The binder covers an acidic surface of a bacterial calcium binding protein, where aspartates and glutamates mingle with threonines and nonpolar side chains across helices, loops and strands.

Target sequence: MSPWAPAALEALIEEATVDAYGEDEQLTGFFTMIEESLAVPFTTTVLGVEVSVVGVDLAEDGRVVARCARGSVRQDIGILDLPLPEPAPEGWQWIEAYRYWAR

Starting minibinder, 89 residues: SVQELIAMHESLVVQSRELVARVAATPDPGARTKLKLLFYVNVMRFKRAMRKEAKTASPEVRRRIAELRVAHDANVARLERELAEIERQ

Predicted structure:
């Protein structure tokens, strides 16, 4: 659940998708904002296990994913499925805008 | 600069031709999707670069940027037609 008001999220969407025509360009607008703005690394907890988020990427199915690590284990988790820690990392507003756009 | 924007556009034209070839050679739909999105990442970066340059540009330079945008849009339209053709097969 986002603490952002819908109008604030819509403003972020407008910024991320300026000059973007069609869903592919809009999606990549959010990806580039997240890639450029999200402060990595950060730690979060997934199913009771602490993981480090070290980056973002595009998966083969076109989803924006968080690149997660724990020791030598690596796993991508959909960025919209990733629990954000408290406090949230700098740049998290772009994840929330992406979530709102994709709803 | 306009010269940098022209170079970016020329690179995107080459990338779009390579994308058609790579998608044609890639049967997996998810891998095709990723290839297309990686190209569109570069499109978004180019569009943002054009927008940034246009903010401080003279009217003459803005007109050149607008012409470049028309050429870019035509290239993307051709790319999308070619990709749609491949996906029908």
């Amino acid at each position: 659940m986002s603490p952002w008001a819908p109008a604030a999220l819509e403003a972020l969407i407008e910024e991320a998708t300026v000059d973007a025509y069609g869903e592919d360009e809009q999606l990549t607008g959010f990806f580039t904002m997240i890639e450029e703005s999200l402060a990595v690394p950060f730690t979060t907890t997934v199913l009771g296990v602490e993981v480090s988020v070290v980056g973002v990427d595009l998966a083969e199915d076109g989803r924006v994913v968080a690149r997660c690590a724990r020791g030598s284990v690596r796993q991508d988790i959909g960025i919209l499925d990733l629990p954000l820690p408290e406090p949230a990392p700098e740049g998290w507003q772009w994840i929330e805008a992406y979530r709102y756009w994709a709803r | 600069s306009v010269q940098e924007l022209i170079a970016m556009h020329e690179s995107l034209v080459v990338q779009s031709r390579e994308l058609v070839a790579r998608v044609a050679a890639t049967p997996d739909p998810g891998a095709r999707t990723k290839l297309k999105l990686l190209f569109y990442v570069n499109v978004m970066r180019f569009k943002r670069a054009m927008r940034k340059e246009a903010k401080t540009a003279s009217p003459e330079v803005r007109r050149r940027i607008a012409e470049l945008r028309v050429a870019h849009d035509a290239n993307v339209a051709r790319l999308e037609r070619e990709l749609a053709e491949i996906e029908r097969q």

All structures and effects here are model predictions, untested by experiment. Each candidate is made from, and compared with, the template, meaning the best design so far. Replacements are always in the binder.

## Candidate 1

Q: Claim: the A31N, V41Q, R48V variant is predicted to bind better than the template. Agree or disagree?

A: Disagree; predicted binding is far worse. Binder R48 hydrogen-bonds to target T32 and the backbone of A16 and G29, whereas valine only touches target M33. That loss plausibly outweighs the new glutamine's bond to target E35. Binder position 31 stays peripheral.

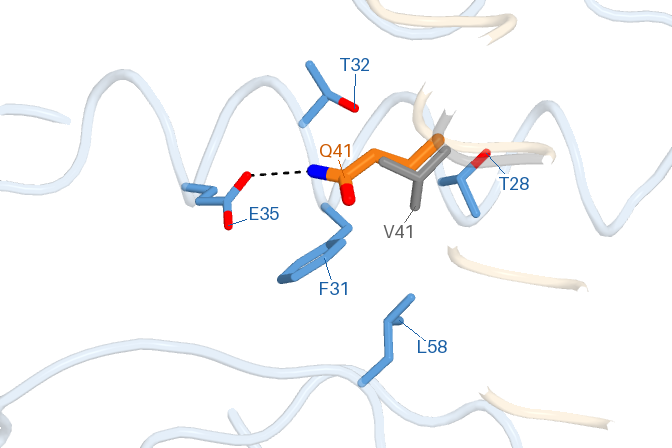
V41Q near target T28, F31 and E35, with the old side chain gray, the new one orange and target residues blue. Only one of the repeated predictions is pictured each time, with dashes for its possible hydrogen bonds; the text follows the consensus of the predictions, so the two can differ.

## Candidate 2

Q: After L37N and R51L, does predicted binding go down?

A: Yes, it goes down. Binder L37 nestles among target D24, L27, T28, L58 and G62, but polar asparagine keeps only L58. R51L also removes a salt bridge to target D19. Either loss could matter.

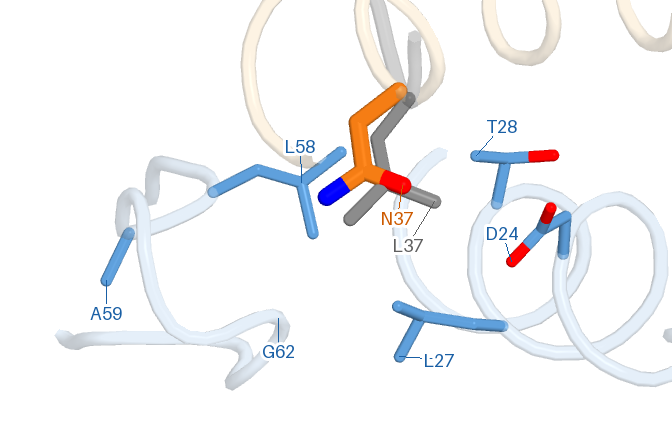
L37N near target D24, T28 and L58.

## Candidate 3

Q: What do Q3E, H9Q and Q15L do to affinity?

A: Nothing meaningful; computed affinity holds steady. These positions in binder helix 1 have no lasting contact with the target before or after. The starting design remains the template.

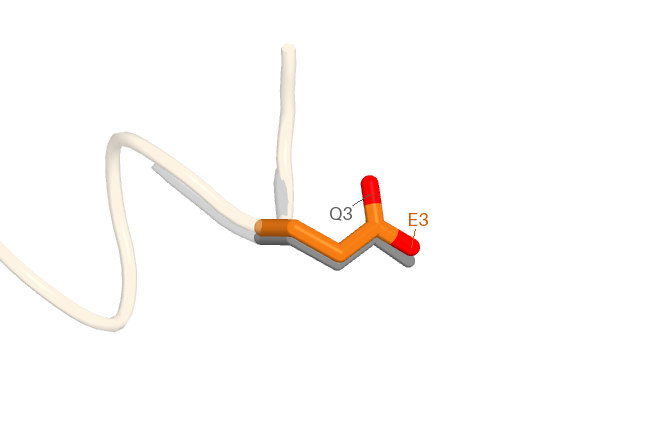
Q3E, with no target residue close enough to draw.

## Candidate 4

Q: Statement: L37I with L38D would impair recognition of the target. True?

A: True, predicted recognition is greatly impaired. The complex cannot be modelled reliably, so the new contacts are unknown. Placing a negative charge near an acidic surface while reshaping the snug binder L37 is a possible cause.

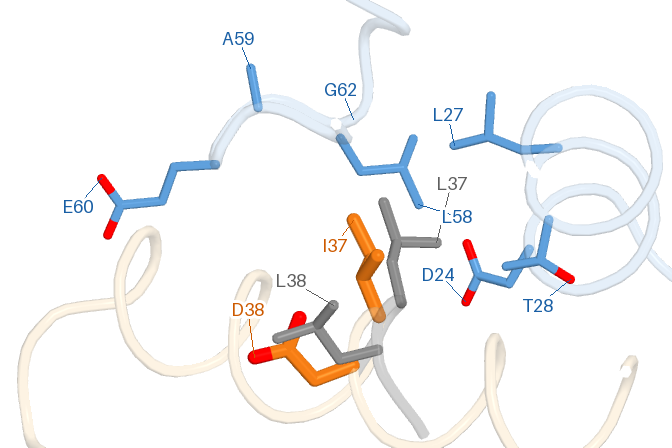
L37I and L38D near target L27, L58 and E60.

## Candidate 5

Q: What happens to binding if we go with K47L and R51K?

A: It is predicted to improve. In binder helix 2, position 47 trades its salt bridge to target E25 and hydrogen bond to the D19 backbone for nonpolar contact with target V18 and A20. Binder position 51 loses its bridge to target D19, while binder M44 and R48 gain contact with target V18. Added packing may compensate, but neither replacement is isolated. Both enter the template.

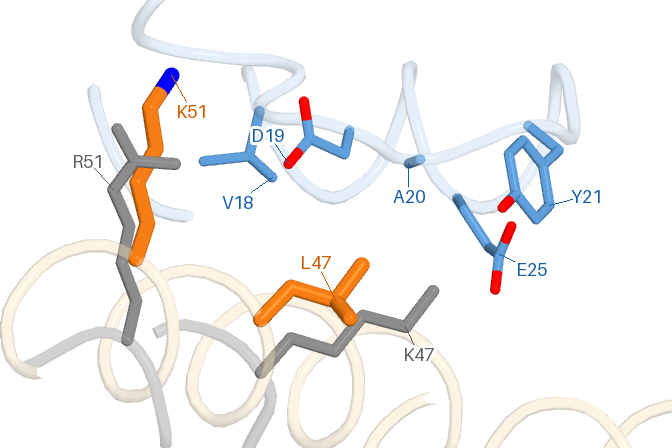
K47L and R51K near target V18, D19 and E25.

## Candidate 6

Q: Tighter or looser binding after V2L, V41A and L47K?

A: Tighter, as modelled. The restored lysine regains target E25 and the D19 backbone, so leucine may not explain the previous gain. The small alanine still touches target F31, and binder R45 and R69 add salt bridges to target E36 and D19, respectively. Binder position 2 lies outside the interface. Credit cannot be divided, and all three replacements carry forward.

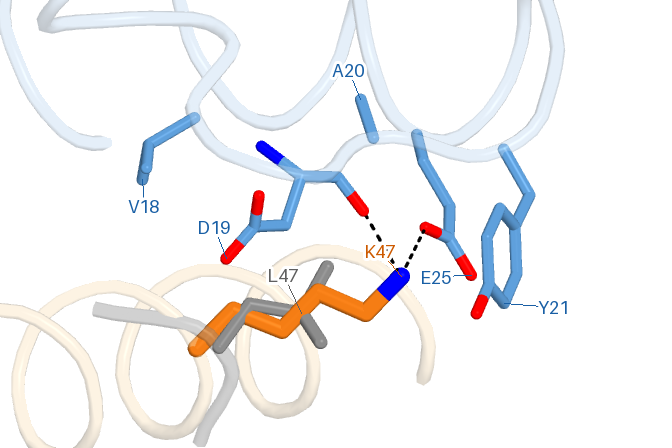
L47K near target D19 and E25.

## Candidate 7

Q: Claim: the G30A, L37R variant is a better binder than the template. Agree or disagree?

A: Disagree; it is expected to bind worse. Arginine keeps leucine's neighbours and adds a salt bridge to target D24, while alanine meets target D61. However, binder K34 loses its bonds to target D57 and the L58 backbone, which may cancel those gains.

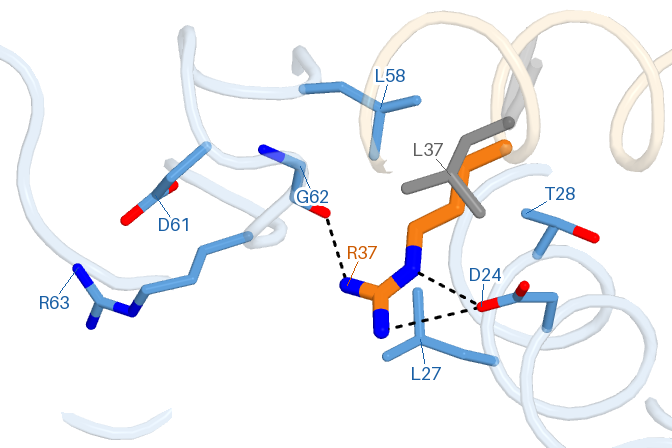
L37R near target D24, T28 and G62.

## Candidate 8

Q: After D28N and R48H, does predicted binding go down?

A: No, it goes up instead. D28N removes a negative charge from a binder loop near target E60, probably easing repulsion. Histidine preserves arginine's hydrogen bonds to target T32 and the A16 backbone, and fits against target A16, G29 and M33. Either could help, and both join the template.

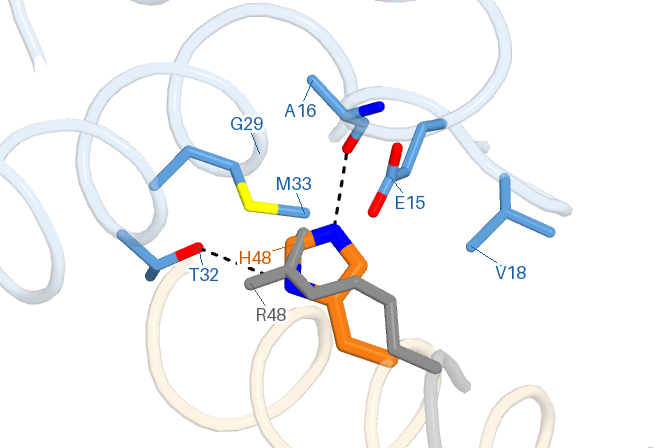
R48H near target A16, T32 and M33.

## Candidate 9

Q: What do L37F and H48M do to affinity?

A: They lower predicted affinity sharply. Methionine occupies histidine's site without its hydrogen bonds to target A16 and T32. Phenylalanine retains leucine's contacts, but binder A41 and M44 lose touch with target T28. Both missing bonds and added bulk may contribute.

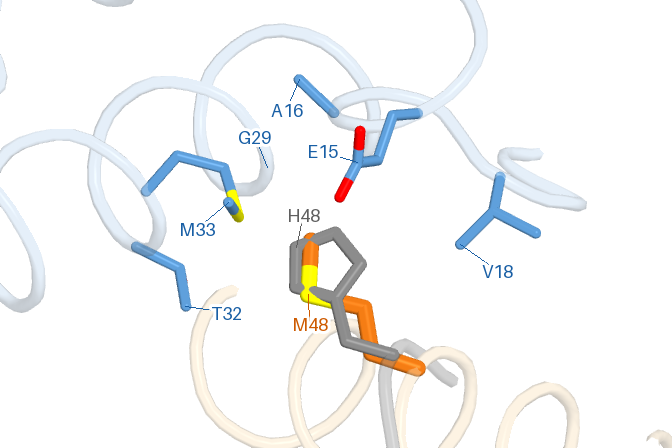
H48M near target A16, G29 and T32.

## Candidate 10

Q: Statement: L38E, H48R and K51R would impair recognition. True?

A: Not true; modelled recognition stays steady. Binder R48 maintains hydrogen bonding and R51 forms a salt bridge with target D19, while the new glutamate sits near the similarly charged target D57. The template is unchanged.

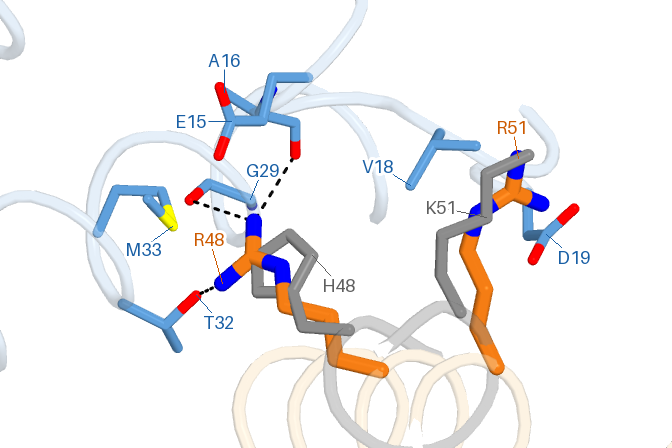
H48R and K51R near target A16, D19 and T32.

## Candidate 11

Q: What happens to binding with M44F and V70A?

A: Predicted binding gets much weaker. Flexible binder M44 lies against target T17, A20, E25, T28 and G29. The rigid ring sits toward target A16, V18, T32 and M33 instead, and binder R45 loses its bridge to target E35. Binder position 70 makes no lasting contact, so M44F is the likelier cause.

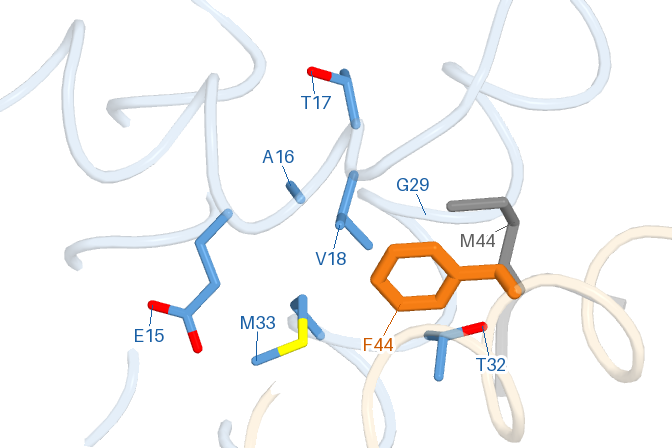
M44F near target V18, T32 and M33.

## Candidate 12

Q: Tighter or looser binding after H48R and K51R?

A: Looser, by prediction. Binder R48 keeps hydrogen bonding and R51 gains a bridge to target D19, although binder M44 loses target T28. Candidate 10 shares these changes yet holds level with L38E added; the contacts do not explain the difference.

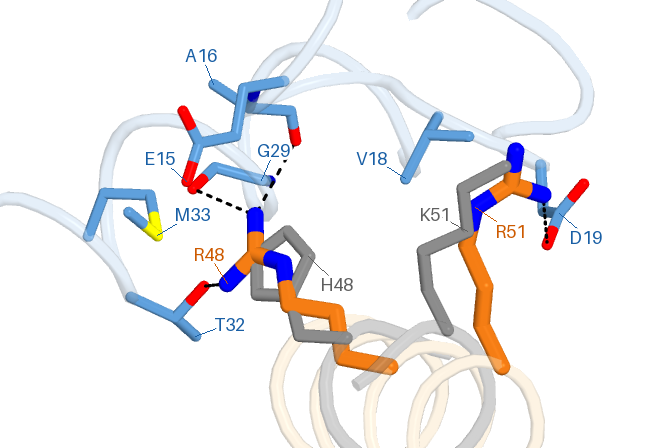
H48R and K51R near target V18, D19 and G29.

## Candidate 13

Q: Claim: the V43E, R45K, K47R variant binds better than the template. Agree or disagree?

A: Disagree; computed binding is worse. Binder R47 preserves lysine's interactions, but E43 brings negative charge near target E25, and the shorter binder K45 loses the bridge to target E35. Poorer charge matching is a reasonable explanation.

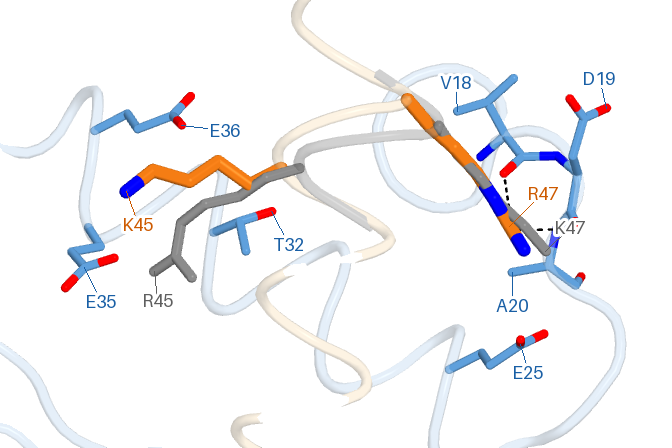
K47R and R45K near target D19, E25 and E35.

## Candidate 14

Q: After K34A and K47A, does predicted binding go down?

A: Yes, steeply. The alanines cannot replace the salt bridges from binder K34 to target D57 and from binder K47 to target E25, nor the hydrogen bond to the target D19 backbone. At least one of these lysines appears important.

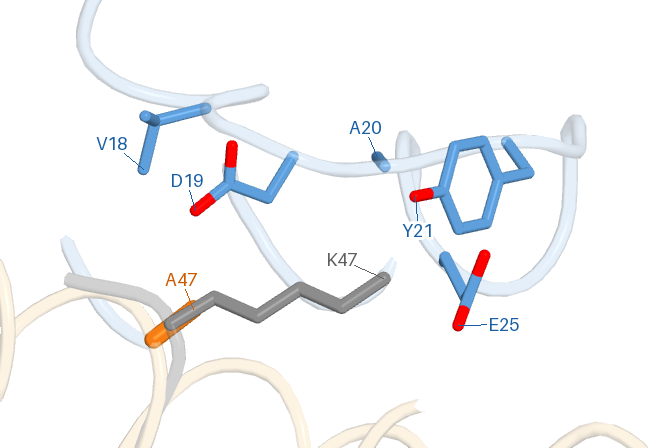
K47A near target D19 and E25.

## Candidate 15

Q: What do A31P, M44F and R45K do to affinity?

A: They greatly lower expected affinity. Phenylalanine again misses methionine's contacts with target A20, E25 and T28, and lysine gives up the bridge to target E35. Proline rests against target E60. The damage may be shared.

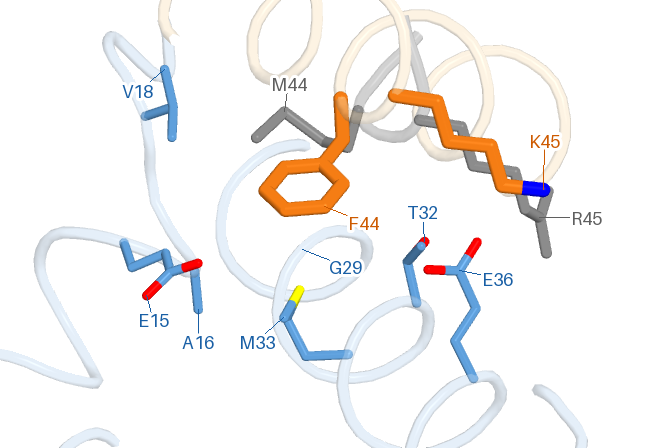
M44F and R45K near target G29, T32 and M33.

## Candidate 16

Q: Statement: K47Y with R69W would impair recognition. True?

A: True, predicted recognition is impaired. Tyrosine forfeits the salt bridge to target E25. In binder helix 3, tryptophan hydrogen-bonds to target D19 but loses arginine's salt bridge there and its bond to target Y21. Aromatic contact seems a poor substitute for positive charge here.

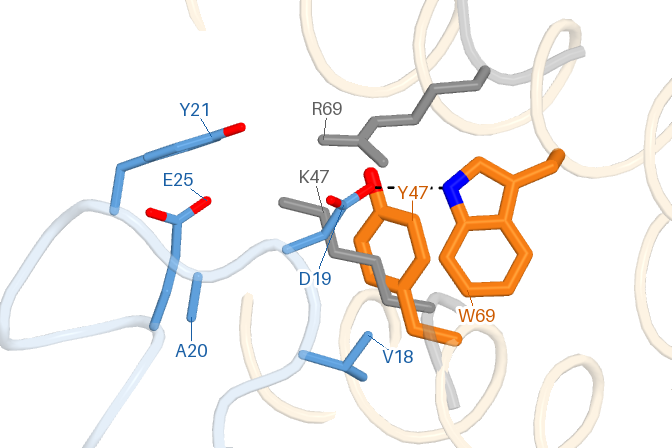
K47Y and R69W near target D19, Y21 and E25.

## Candidate 17

Q: What happens to binding if we choose M44F, R45K and H48R?

A: Modelled binding gets much weaker. The ring sits as before, and the bridge to target E35 disappears. Binder R48 now pairs with target E36 instead of bonding to A16 and T32, perhaps because phenylalanine crowds its usual site.

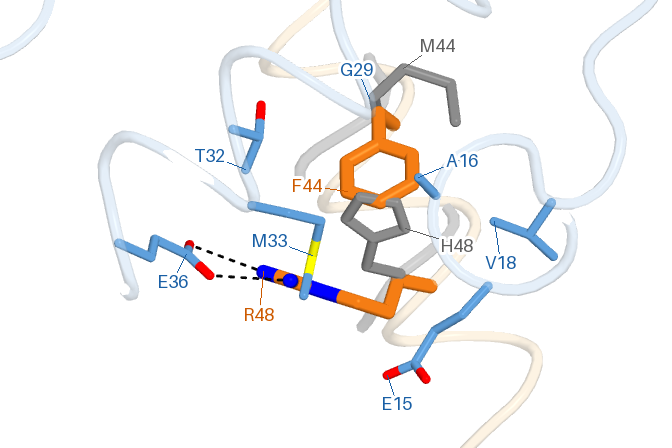
M44F and H48R near target A16, T32 and E36.

## Candidate 18

Q: Tighter or looser binding after G30S and M44Q?

A: Much looser, as computed. Serine leans on target E60, but glutamine retains only target T28 and G29 among methionine's partners. Binder K34 and R69 also lose bonds to target D57 and Y21. Glutamine resembles methionine in size, suggesting that nonpolar character matters, though G30S may contribute.

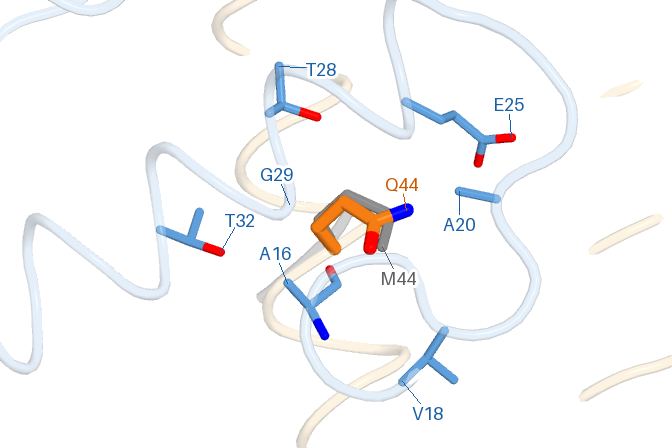
M44Q near target A20, T28 and G29.

## What the predictions favor

Candidate 8 is the best overall, with far better predicted binding than the start and a confidently modelled interface. It carries V2L, D28N, V41A, R48H and R51K.

Final sequence: SLQELIAMHESLVVQSRELVARVAATPNPGARTKLKLLFYANVMRFKHAMKKEAKTASPEVRRRIAELRVAHDANVARLERELAEIERQ

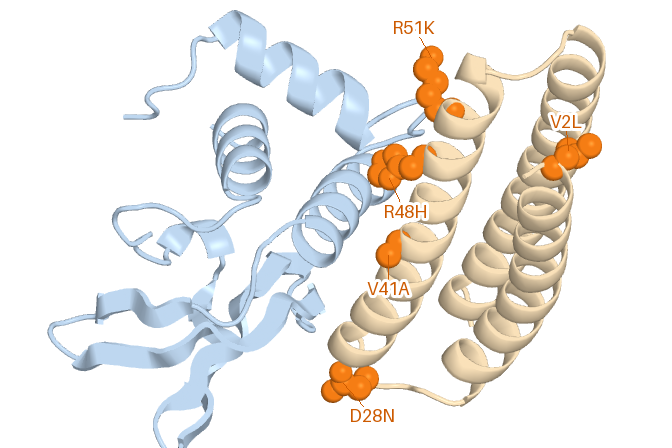
The final complex, with the target pale blue, the binder pale orange and side chains that differ from the start as orange spheres.

The predictions favor an interface carried by binder helix 2, with L37, Y40, a small A41 and a flexible, nonpolar M44 gathered around target T28. Binder position 48 suits a side chain that hydrogen-bonds to target A16 and T32, with histidine in the best design. Around this centre, positive binder residues K34, R45, K47 and R69 meet target D57, E35, E25 and D19, respectively, while a neutral binder position 28 avoids repelling target E60.

Because replacements come in groups, individual lessons remain inferences. The predictions argue against replacing binder L37, putting an aromatic or polar side chain at 44, making 48 nonpolar, or stripping away the positive charges. They also give no reason to add arginine indiscriminately: an extra salt bridge need not help when neighbouring contacts are lost.